User: The target is an HTH asnC-type domain-containing protein: MDQIDLQILELLKHNARISFSELGRKVNMTQPAVSERVKRLEEKGVITGYRAVLSPDKMGKGVTAFILIQASHCDRLTAFAKQSQEVAEIYQVSGLYNFLMKIETASMKSLETFIYQCSEYGHTTTMTVLSIPLDQQA

The starting antibody Fv, numbered sequentially along its heavy (H:) and light (L:) chains, is: VH: EVQLVQSGAEVKKPGSSVKVSCKASGGTFSTSRISWVRQAPGQGLEWMGAISPRNGFTNYAQKFQGRVTITADESTSTAYMELSSLRSEDTAVYYCARLYRKPPYFDYWGQGTLVTVSS VL: NFMLTQPHSVSESPGKTVTISCTRSSGNIGNHYVQWYQQRPGSAPTTVIYEGDQRPSGVPDRFSGSIDSSSNSASLTISGLKTEDEADYYCQSLDHSNIYFIFGGGTKLTVL

The predicted pose of the binder on its target:
């Protein structure tokens, strides 16, 4: 992967809808040449996909929280989390807790109900997101 | 009808332990969470801890951590609370209460068990 | 942790309306569920309000709950007071961080 590929990736990271014509101008390449490079980056798995970045707030999920859990029954927690619309992400982690979940939900009250459900599976500590000073995905 | 029936009153000496039972009937014990709440004479309600009988998981108030043990027996639909190293200030009525699943609130209470700690 | 502060006692005449307050020490009370329990002398508590304003089956509609975000308080209002309403009343809320059940100090209601 050369310096031109890194420039292409940086431009696509900020605007995945950039035309290959404009992308070529920005990296000083023809449209066919830059198209072939992007295709190769996709085929190699350097680019794994394209997705819309959604506003949780405008999707009715304006409360974000992180839950650390020391789960007694990892398979039960994982099954519960996979069925739960509130769970945006779940990670098995090292340390005093063995799971970290990112929660997106409608209100502090719906968060309370969800935290209570999670506490059935182990000791929980919950941190509510107050602001996001840096969000490279937005 | 959901009912929570507790064991009878007890008199204990300082330094000893007490184990209070709470038998549930008329409901789904395994999916219910059972809490223990105490009330010293003339005082308010104080949450001690809870158990999820299906998973065996317990959560204790910080004040009672290390002195309280809450257990459950699904086969008999009975929860137990054991409090050790008793002091005179542990004299209280001890209640078991069922937590409703969604949302969590205490929807049924046992009749209470008076534990008196005196020399 | 937070505390729930209630007046020690309130009194009112039969047929009148009384309001019992429950003030939260930190955090916005409007973001949390509040429960109310009634305890008659010599008896176990019973639930009269859950989720701030909901009544369990069998609780008369003269019991109502409300939230006032400006004072950071919940209120239990009992209209048409009856002598049988003479009891201690406790508010309760959940501590999200550690799943602790926090009770207010209790309010003795006297019906004169």
């Amino acid at each position: 992967m050369d310096q031109i590929d890194l420039q292409i990736l940086e431009l696509l990271k900020h605007n995945a809808r950039i035309s290959f014509s404009e992308l070529g101008r920005k990296v000083n390449m023809t449209q066919p040449a830059v198209s072939e490079r992007v295709k190769r980056l996709e085929e190699k798995g350097v680019i794994t996909g394209y997705r819309a970045v959604l506003s949780p707030d405008k999707m009715g999920k304006g409360v974000t929280a992180f839950i650390l859990i020391q789960a007694s029954h990892c398979d039960r927690l994982t099954a519960f989390a996979k069925q739960s619309q509130e769970v945006a992400e779940i990670y098995q982690v090292s340390g005093l807790y063995n799971f970290l979940m990112k929660i997106e939900t409608a209100s502090m009250k719906s968060l309370e109900t969800f935290i209570y459900q999670c506490s059935e599976y182990g000791h929980t500590t919950t941190m509510t997101v107050l602001s996001i000073p840096l969000d490279q995905q937005a | 009808e959901v009912q929570l029936v507790q064991s009878g009153a007890e008199v204990k000496k300082p330094g000893s332990s007490v184990k209070v039972s709470c038998k549930a009937s008329g409901g789904t014990f395994s999916t219910s969470r059972i809490s223990w709440v105490r009330q010293a004479p003339g005082q308010g309600l104080e949450w001690m801890g809870a158990i999820s009988p299906r998973n065996g998981f317990t959560n204790y108030a910080q004040k009672f951590q290390g002195r309280v043990t809450i257990t459950a027996d699904e086969s008999t639909s009975t929860a137990y609370m054991e409090l050790s190293s008793l002091r005179s200030e542990d004299t209280a009525v001890y209640y078991c209460a069922r937590l409703y699943r969604k949302p969590p609130y205490f929807d049924y209470w046992g009749q209470g068990t008076l534990v008196t700690v005196s020399s | 942790n937070f505390m729930l502060t209630q007046p020690h006692s309130v009194s009112e005449s039969p047929g009148k309306t009384v309001t019992i307050s429950c003030t939260r020490s930190s955090g916005n009370i409007g973001n949390h569920y509040v429960q109310w329990y009634q305890q008659r002398p010599g008896s176990a508590p019973t639930t009269v309000i859950y989720e701030g304003d909901q009544r369990p089956s069998g609780v008369p509609d003269r019991f109502s709950g409300s939230i006032d975000s400006s004072s950071n308080s919940a209120s239990l209002t009992i209209s048409g007071l009856k002598t049988e309403d003479e009891a201690d009343y406790y508010c309760q809320s959940l501590d999200h961080s550690n799943i602790y059940f926090i009770f207010g100090g209790g309010t003795k209601l006297t019906v004169l």

Model: All structures and binding changes here are computed predictions for each variant, not measurements.

User: Consider H:R101W, in CDR-H3. Does it raise, lower, or preserve binding to the target?

Model: It sharply lowers predicted binding. The arginine only grazes the target's Y116, and the tryptophan mutant cannot be placed reliably on the target. The bulky ring may not fit this loop, but there are no dependable contacts to confirm that. The starting sequence remains the working design.

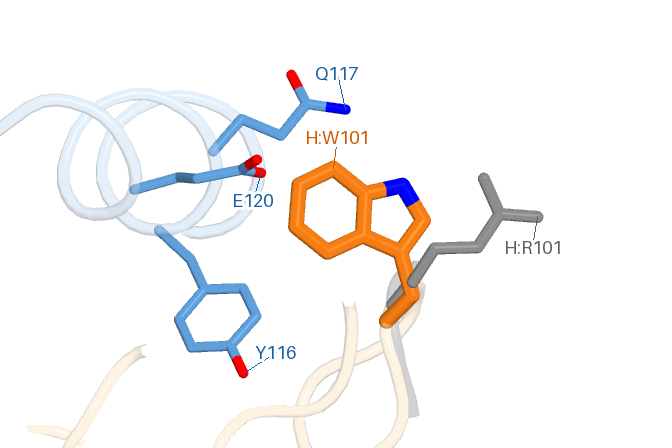
H:R101W is shown near Y116, Q117 and E120, with the old side chain gray, the new one orange and target residues blue. Each close-up shows one of several predicted models, with close polar atoms joined by dashes; the text follows the consensus of the predictions, so the two can differ.

User: Does L:N98E, in CDR-L3, confer improved recognition of the target?

Model: No; predicted recognition is essentially unaffected. The asparagine brushes the target's T124 and T125, while glutamate hydrogen-bonds to T125. That bond may merely replace one with water. The mutation is not kept.

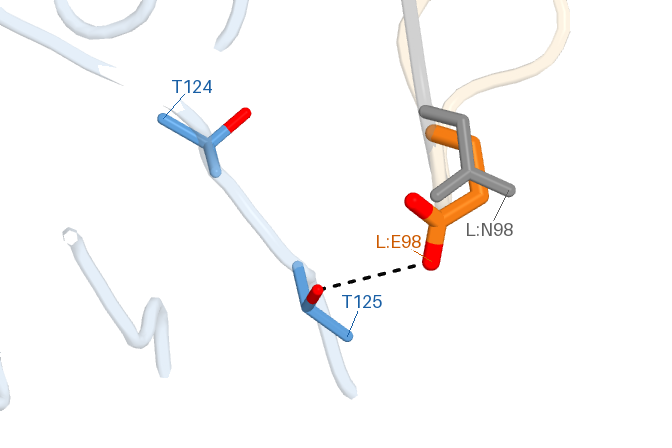
L:N98E is shown beside the target's T124 and T125.

User: Tell me whether L:F101L, also in CDR-L3, affects how the antibody binds.

Model: It seems to: predicted binding weakens greatly. The phenylalanine rests against Y116 on the target helix, and with leucine no trustworthy arrangement of the complex emerges. A smaller, nonaromatic side chain probably supports the tyrosine poorly, so phenylalanine stays.

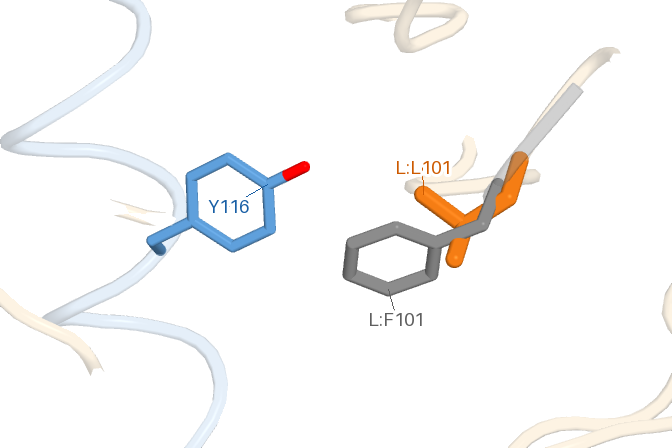
L:F101L is shown with the target's Y116.

User: Consider L:Y33F, in CDR-L1. Does it raise, lower, or preserve binding?

Model: It preserves predicted binding. Both rings lie against the target's K109 and E112, suggesting that the hydroxyl adds little. The working design keeps tyrosine.

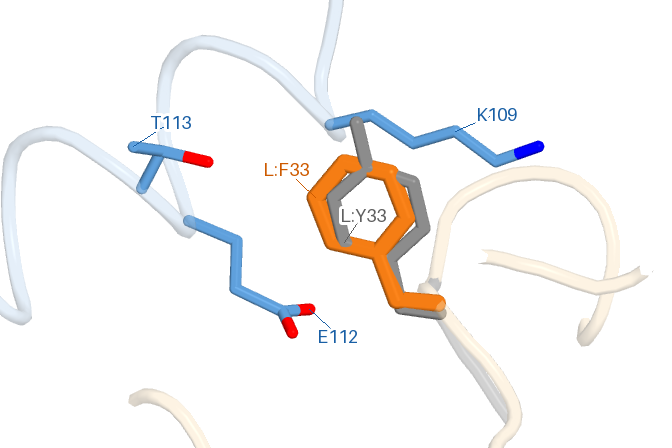
L:Y33F is shown near the target's K109, E112 and T113.

User: Does L:H96V, in CDR-L3, improve recognition?

Model: Yes, predicted recognition improves. The histidine contacts the target's M108, E112 and I115 and hydrogen-bonds to E112. Valine still meets E112 and I115, while L:H32 now supplies a hydrogen bond to E112. Meanwhile, L:Y33 loses contact with E112, and L:I99 with I115. A compact nonpolar side chain may suit the spot beside I115 while letting a neighbor satisfy the glutamate. L:H96V joins the working design.

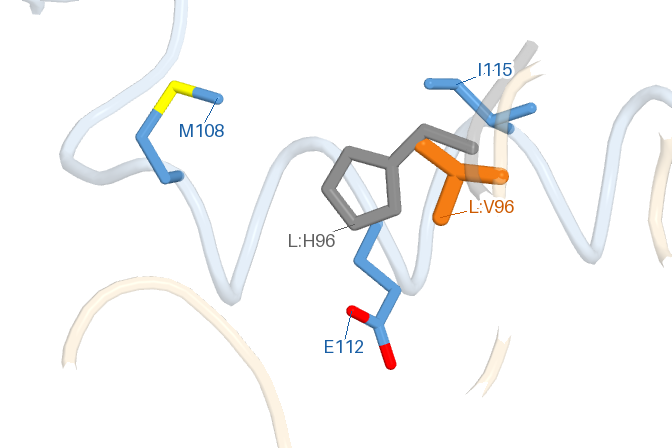
L:H96V is shown with the target's M108, E112 and I115.

User: Tell me whether L:Y33F affects binding with that valine in place.

Model: It doesn't appear to in the prediction. Either ring now leans on the target's K109, so the hydroxyl again looks dispensable. The working design is unchanged.

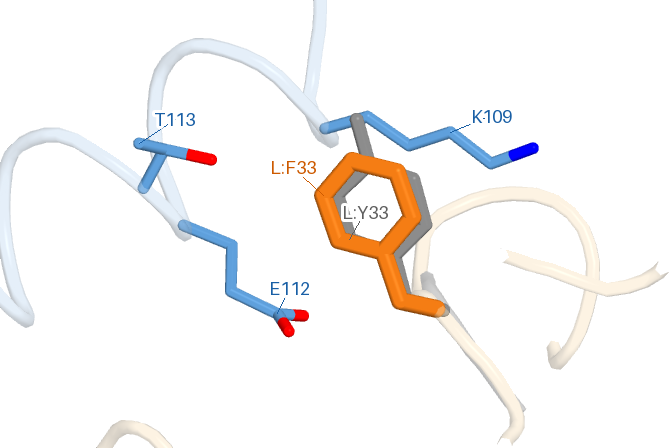
L:Y33F is shown beside the target's K109, E112 and T113.

User: Consider H:R33I, in CDR-H1. Does binding rise, fall, or hold?

Model: Predicted binding falls. The arginine lies along the target's Y116 and E120, hydrogen-bonding to S119 and to both the backbone and side chain of Y116. Isoleucine retains only contact with E120. Its short hydrocarbon side chain cannot form those bonds, which likely explains the loss. Arginine stays.

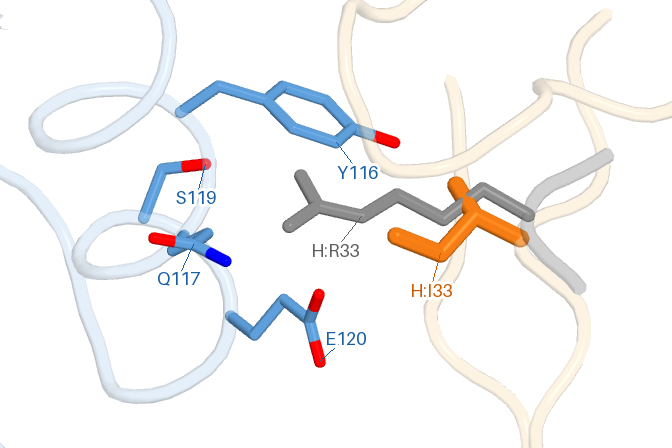
H:R33I is shown with the target's Y116, Q117, S119 and E120.

User: Does H:P104M, in CDR-H3, confer improved recognition?

Model: No, predicted recognition worsens. Proline sits against the target's Y116, and methionine reaches E112 as well. H:F57 gains contact with E120 and L:I99 with I115, but H:N55 loses its hydrogen bond to R76. Proline's rigid ring may shape the loop in a way that extra contact cannot replace, and it is retained.

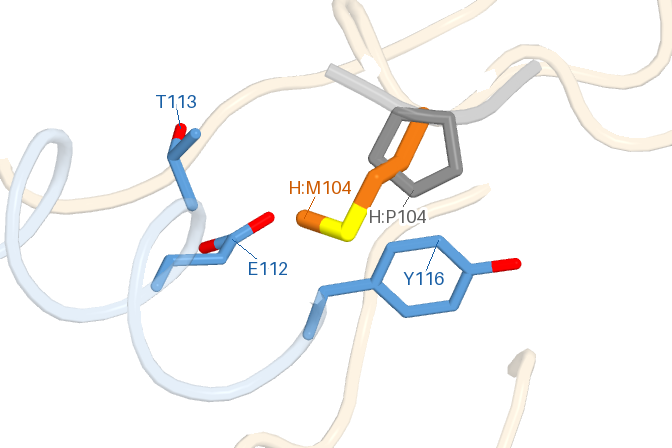
H:P104M is shown near the target's E112, T113 and Y116.

User: Tell me whether H:R33H affects binding.

Model: It seems to: modelled binding weakens. Histidine touches the target's Y116 and hydrogen-bonds to it and E120, but lacks arginine's bonds to S119 and the Y116 backbone. Elsewhere, L:S97 gains a backbone bond with T126 and L:I99 meets I115, while H:N55 lets go of R76. Polarity without arginine's reach and charge seems insufficient, and the mutation is dropped.

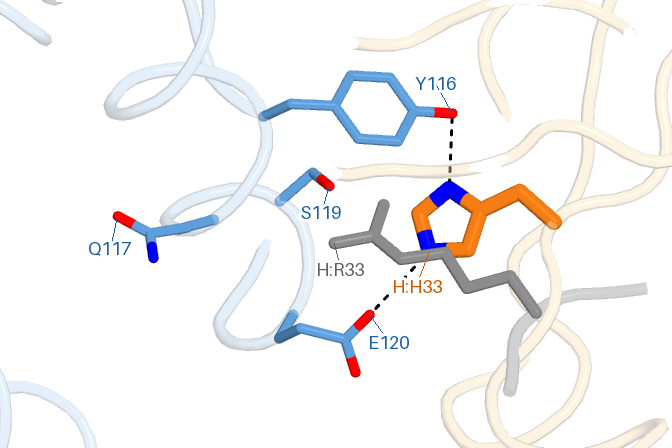
H:R33H is shown among the target's Y116, Q117, S119 and E120.

User: Consider H:Y100H, in CDR-H3. Does it raise, lower, or preserve binding?

Model: It raises predicted binding. The tyrosine has no consistent contact, and histidine only skims the target's Y116. However, H:K102 gains a salt bridge to E86 and L:Y33 a backbone hydrogen bond to E112, while L:I99 loses contact with Y116. The benefit is probably indirect, perhaps because the smaller ring lets the loop settle differently. H:Y100H is carried forward.

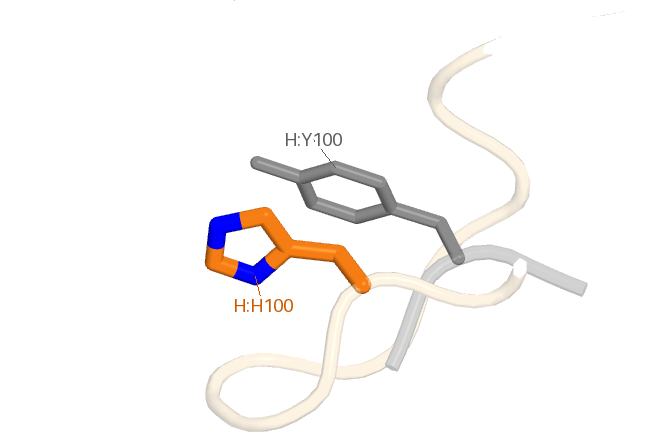
H:Y100H is shown with no target residue near enough to draw.

User: Does H:R101N improve recognition of the target?

Model: No; predicted recognition is about the same. In the current working design, this arginine forms a salt bridge with the target's E120 and a hydrogen bond with Y121, whereas asparagine just brushes Y116 and Q117. The H:K102 bridge to E86 and the H:L99 contact with Y116 also disappear. In possible compensation, H:R33 and the H:H100 backbone gain bonds to Y116, and H:R54 no longer sits near the like-charged R76. The mutation is not adopted.

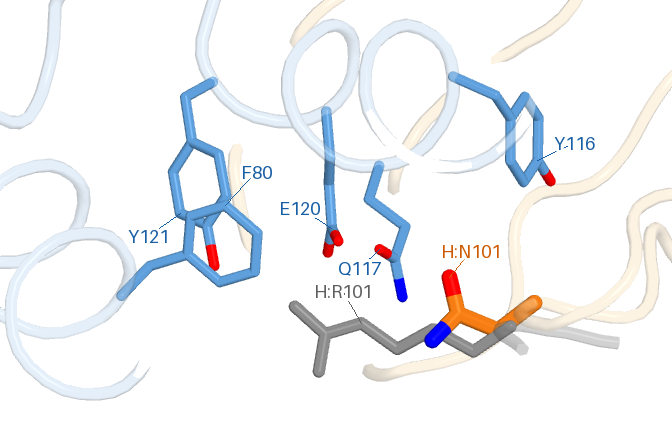
H:R101N is shown with the target's F80, Y116, Q117, E120 and Y121.

User: Tell me whether H:N55F, in CDR-H2, affects binding.

Model: It isn't predicted to. Asparagine touches the target's H73 and hydrogen-bonds to R76 and the E120 backbone. Phenylalanine instead spreads across H73, R76, E120 and Y121, and H:R54 loses its backbone bond to R76. Broader packing apparently balances the lost polar contacts. Asparagine stays.

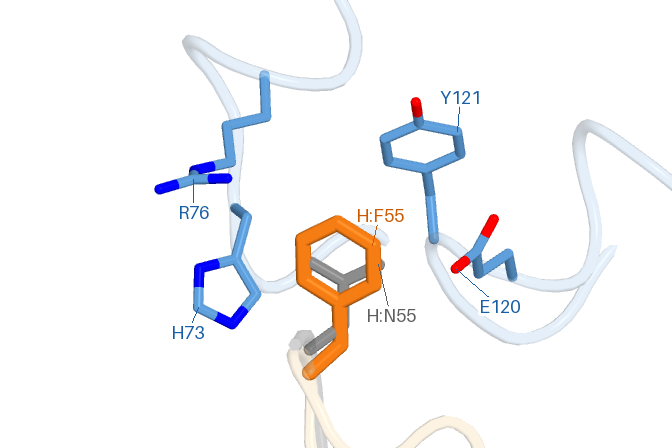
H:N55F is shown beside the target's H73, R76, E120 and Y121.

User: Consider H:R33I on the current working design. Does it raise, lower, or preserve binding?

Model: It lowers predicted binding again. This time isoleucine touches both Y116 and E120 of the target, as arginine does, and H:F57 gains contact with E120. The bonds to S119 and the Y116 backbone are still missing, which strengthens the case that they matter. The mutant is set aside.

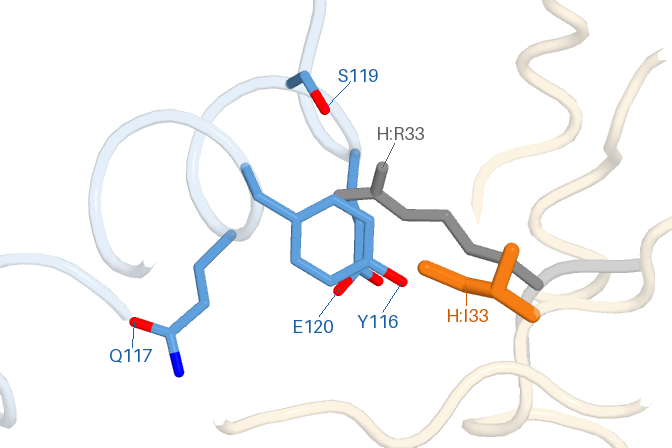
H:R33I is shown near the target's Y116, Q117, S119 and E120.

User: Does L:L94Y, in CDR-L3, confer improved recognition?

Model: No; computed recognition hardly changes. Leucine and tyrosine both nestle against the target's E112 and Y116, so the site seems to accept a ring without rewarding it. Leucine remains.

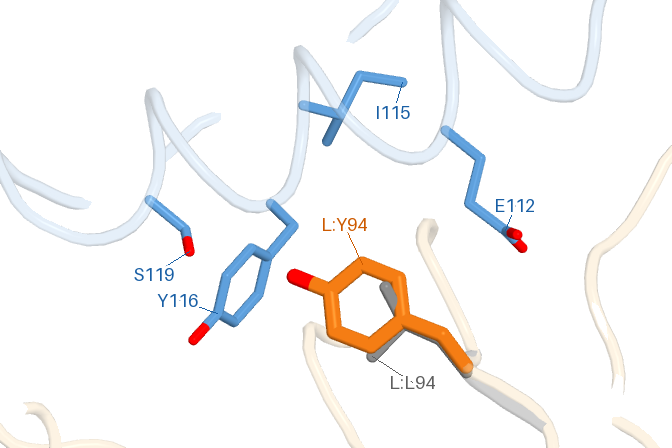
L:L94Y is shown with the target's E112, I115, Y116 and S119.

User: Tell me whether H:P103S, in CDR-H3, affects binding.

Model: It seems to: predicted binding improves. Proline makes no lasting contact, and serine only grazes the target's Y116. Nearby, backbone hydrogen bonds form from H:H100 to Y116 and from H:K102 to Q117, and L:H32 settles against E112. H:K102 gives up its E86 salt bridge and its packing against Q117. Removing this proline may free the backbone to approach the helix. H:P103S enters the working design.

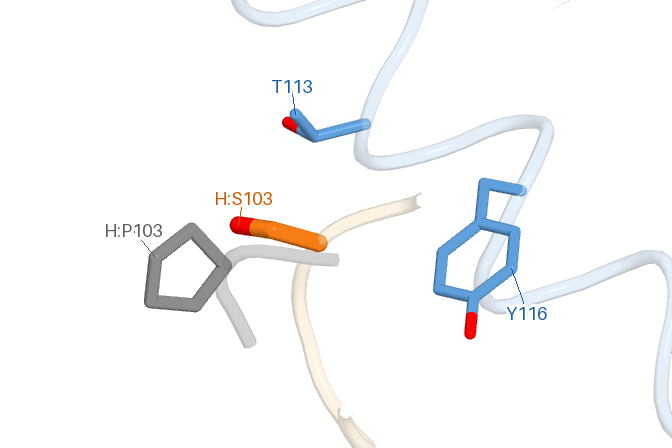
H:P103S is shown beside the target's T113 and Y116.

User: Consider L:G30E, in CDR-L1. Does binding rise, fall, or hold?

Model: Predicted binding holds. Glycine and glutamate both make only glancing contact with the target's K109. Despite the opposite charges, no salt bridge forms, perhaps because both side chains remain solvated. Glycine is kept.

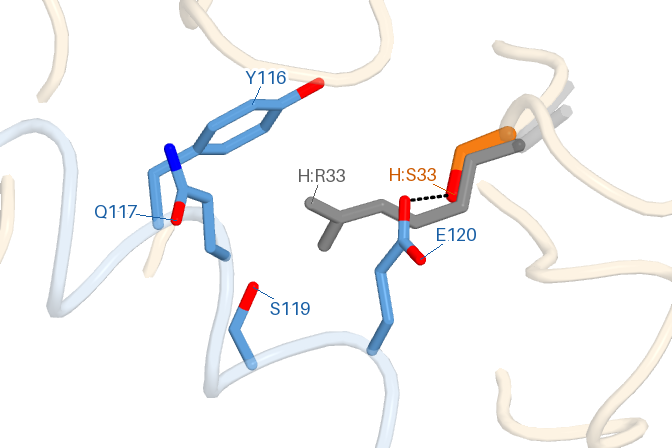
H:R33S is shown with the target's Y116, Q117, S119 and E120.

User: That contact discussion concerns L:G30E. What about H:R33S, which comes just before it on the same working design?

Model: H:R33S lowers predicted binding. Serine keeps none of arginine's steady contacts with the target's Y116, S119 and E120, and H:L99 also loses Y116. It is probably too short to reach the helix. Neither H:R33S nor the subsequent L:G30E is carried forward.

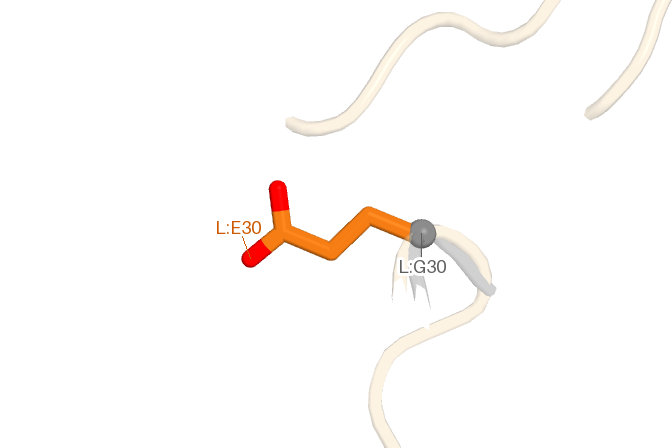
L:G30E is shown with no target residue near enough to draw.

User: Which design ranks best overall?

Model: L:H96V + H:Y100H + H:P103S, whose predicted binding is far better than the start's, although its modelled interface is only moderately certain: VH: EVQLVQSGAEVKKPGSSVKVSCKASGGTFSTSRISWVRQAPGQGLEWMGAISPRNGFTNYAQKFQGRVTITADESTSTAYMELSSLRSEDTAVYYCARLHRKSPYFDYWGQGTLVTVSS VL: NFMLTQPHSVSESPGKTVTISCTRSSGNIGNHYVQWYQQRPGSAPTTVIYEGDQRPSGVPDRFSGSIDSSSNSASLTISGLKTEDEADYYCQSLDVSNIYFIFGGGTKLTVL

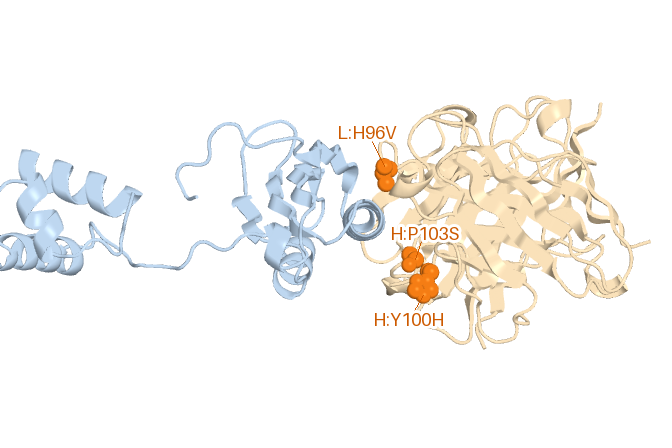
The final complex shows the target in pale blue, the binder in pale orange and the changed side chains as orange spheres.

User: What does this target want from a binder?

Model: The predictions favor surrounding the target's Y116 with an aromatic ring at L:101, proline at H:104 and arginine at H:33, which reaches both S119 and the Y116 backbone. They also favor compact valine at L:96, beside E112 and I115, and histidine at H:100 with serine at H:103, which probably help the loop backbone bond to the helix.

The alternatives tried at L:30, L:33, L:94, L:98 and H:55 are tolerated without gain, as is asparagine at H:101. The predictions argue against shorter side chains at H:33, methionine at H:104 and, above all, tryptophan at H:101 or leucine at L:101.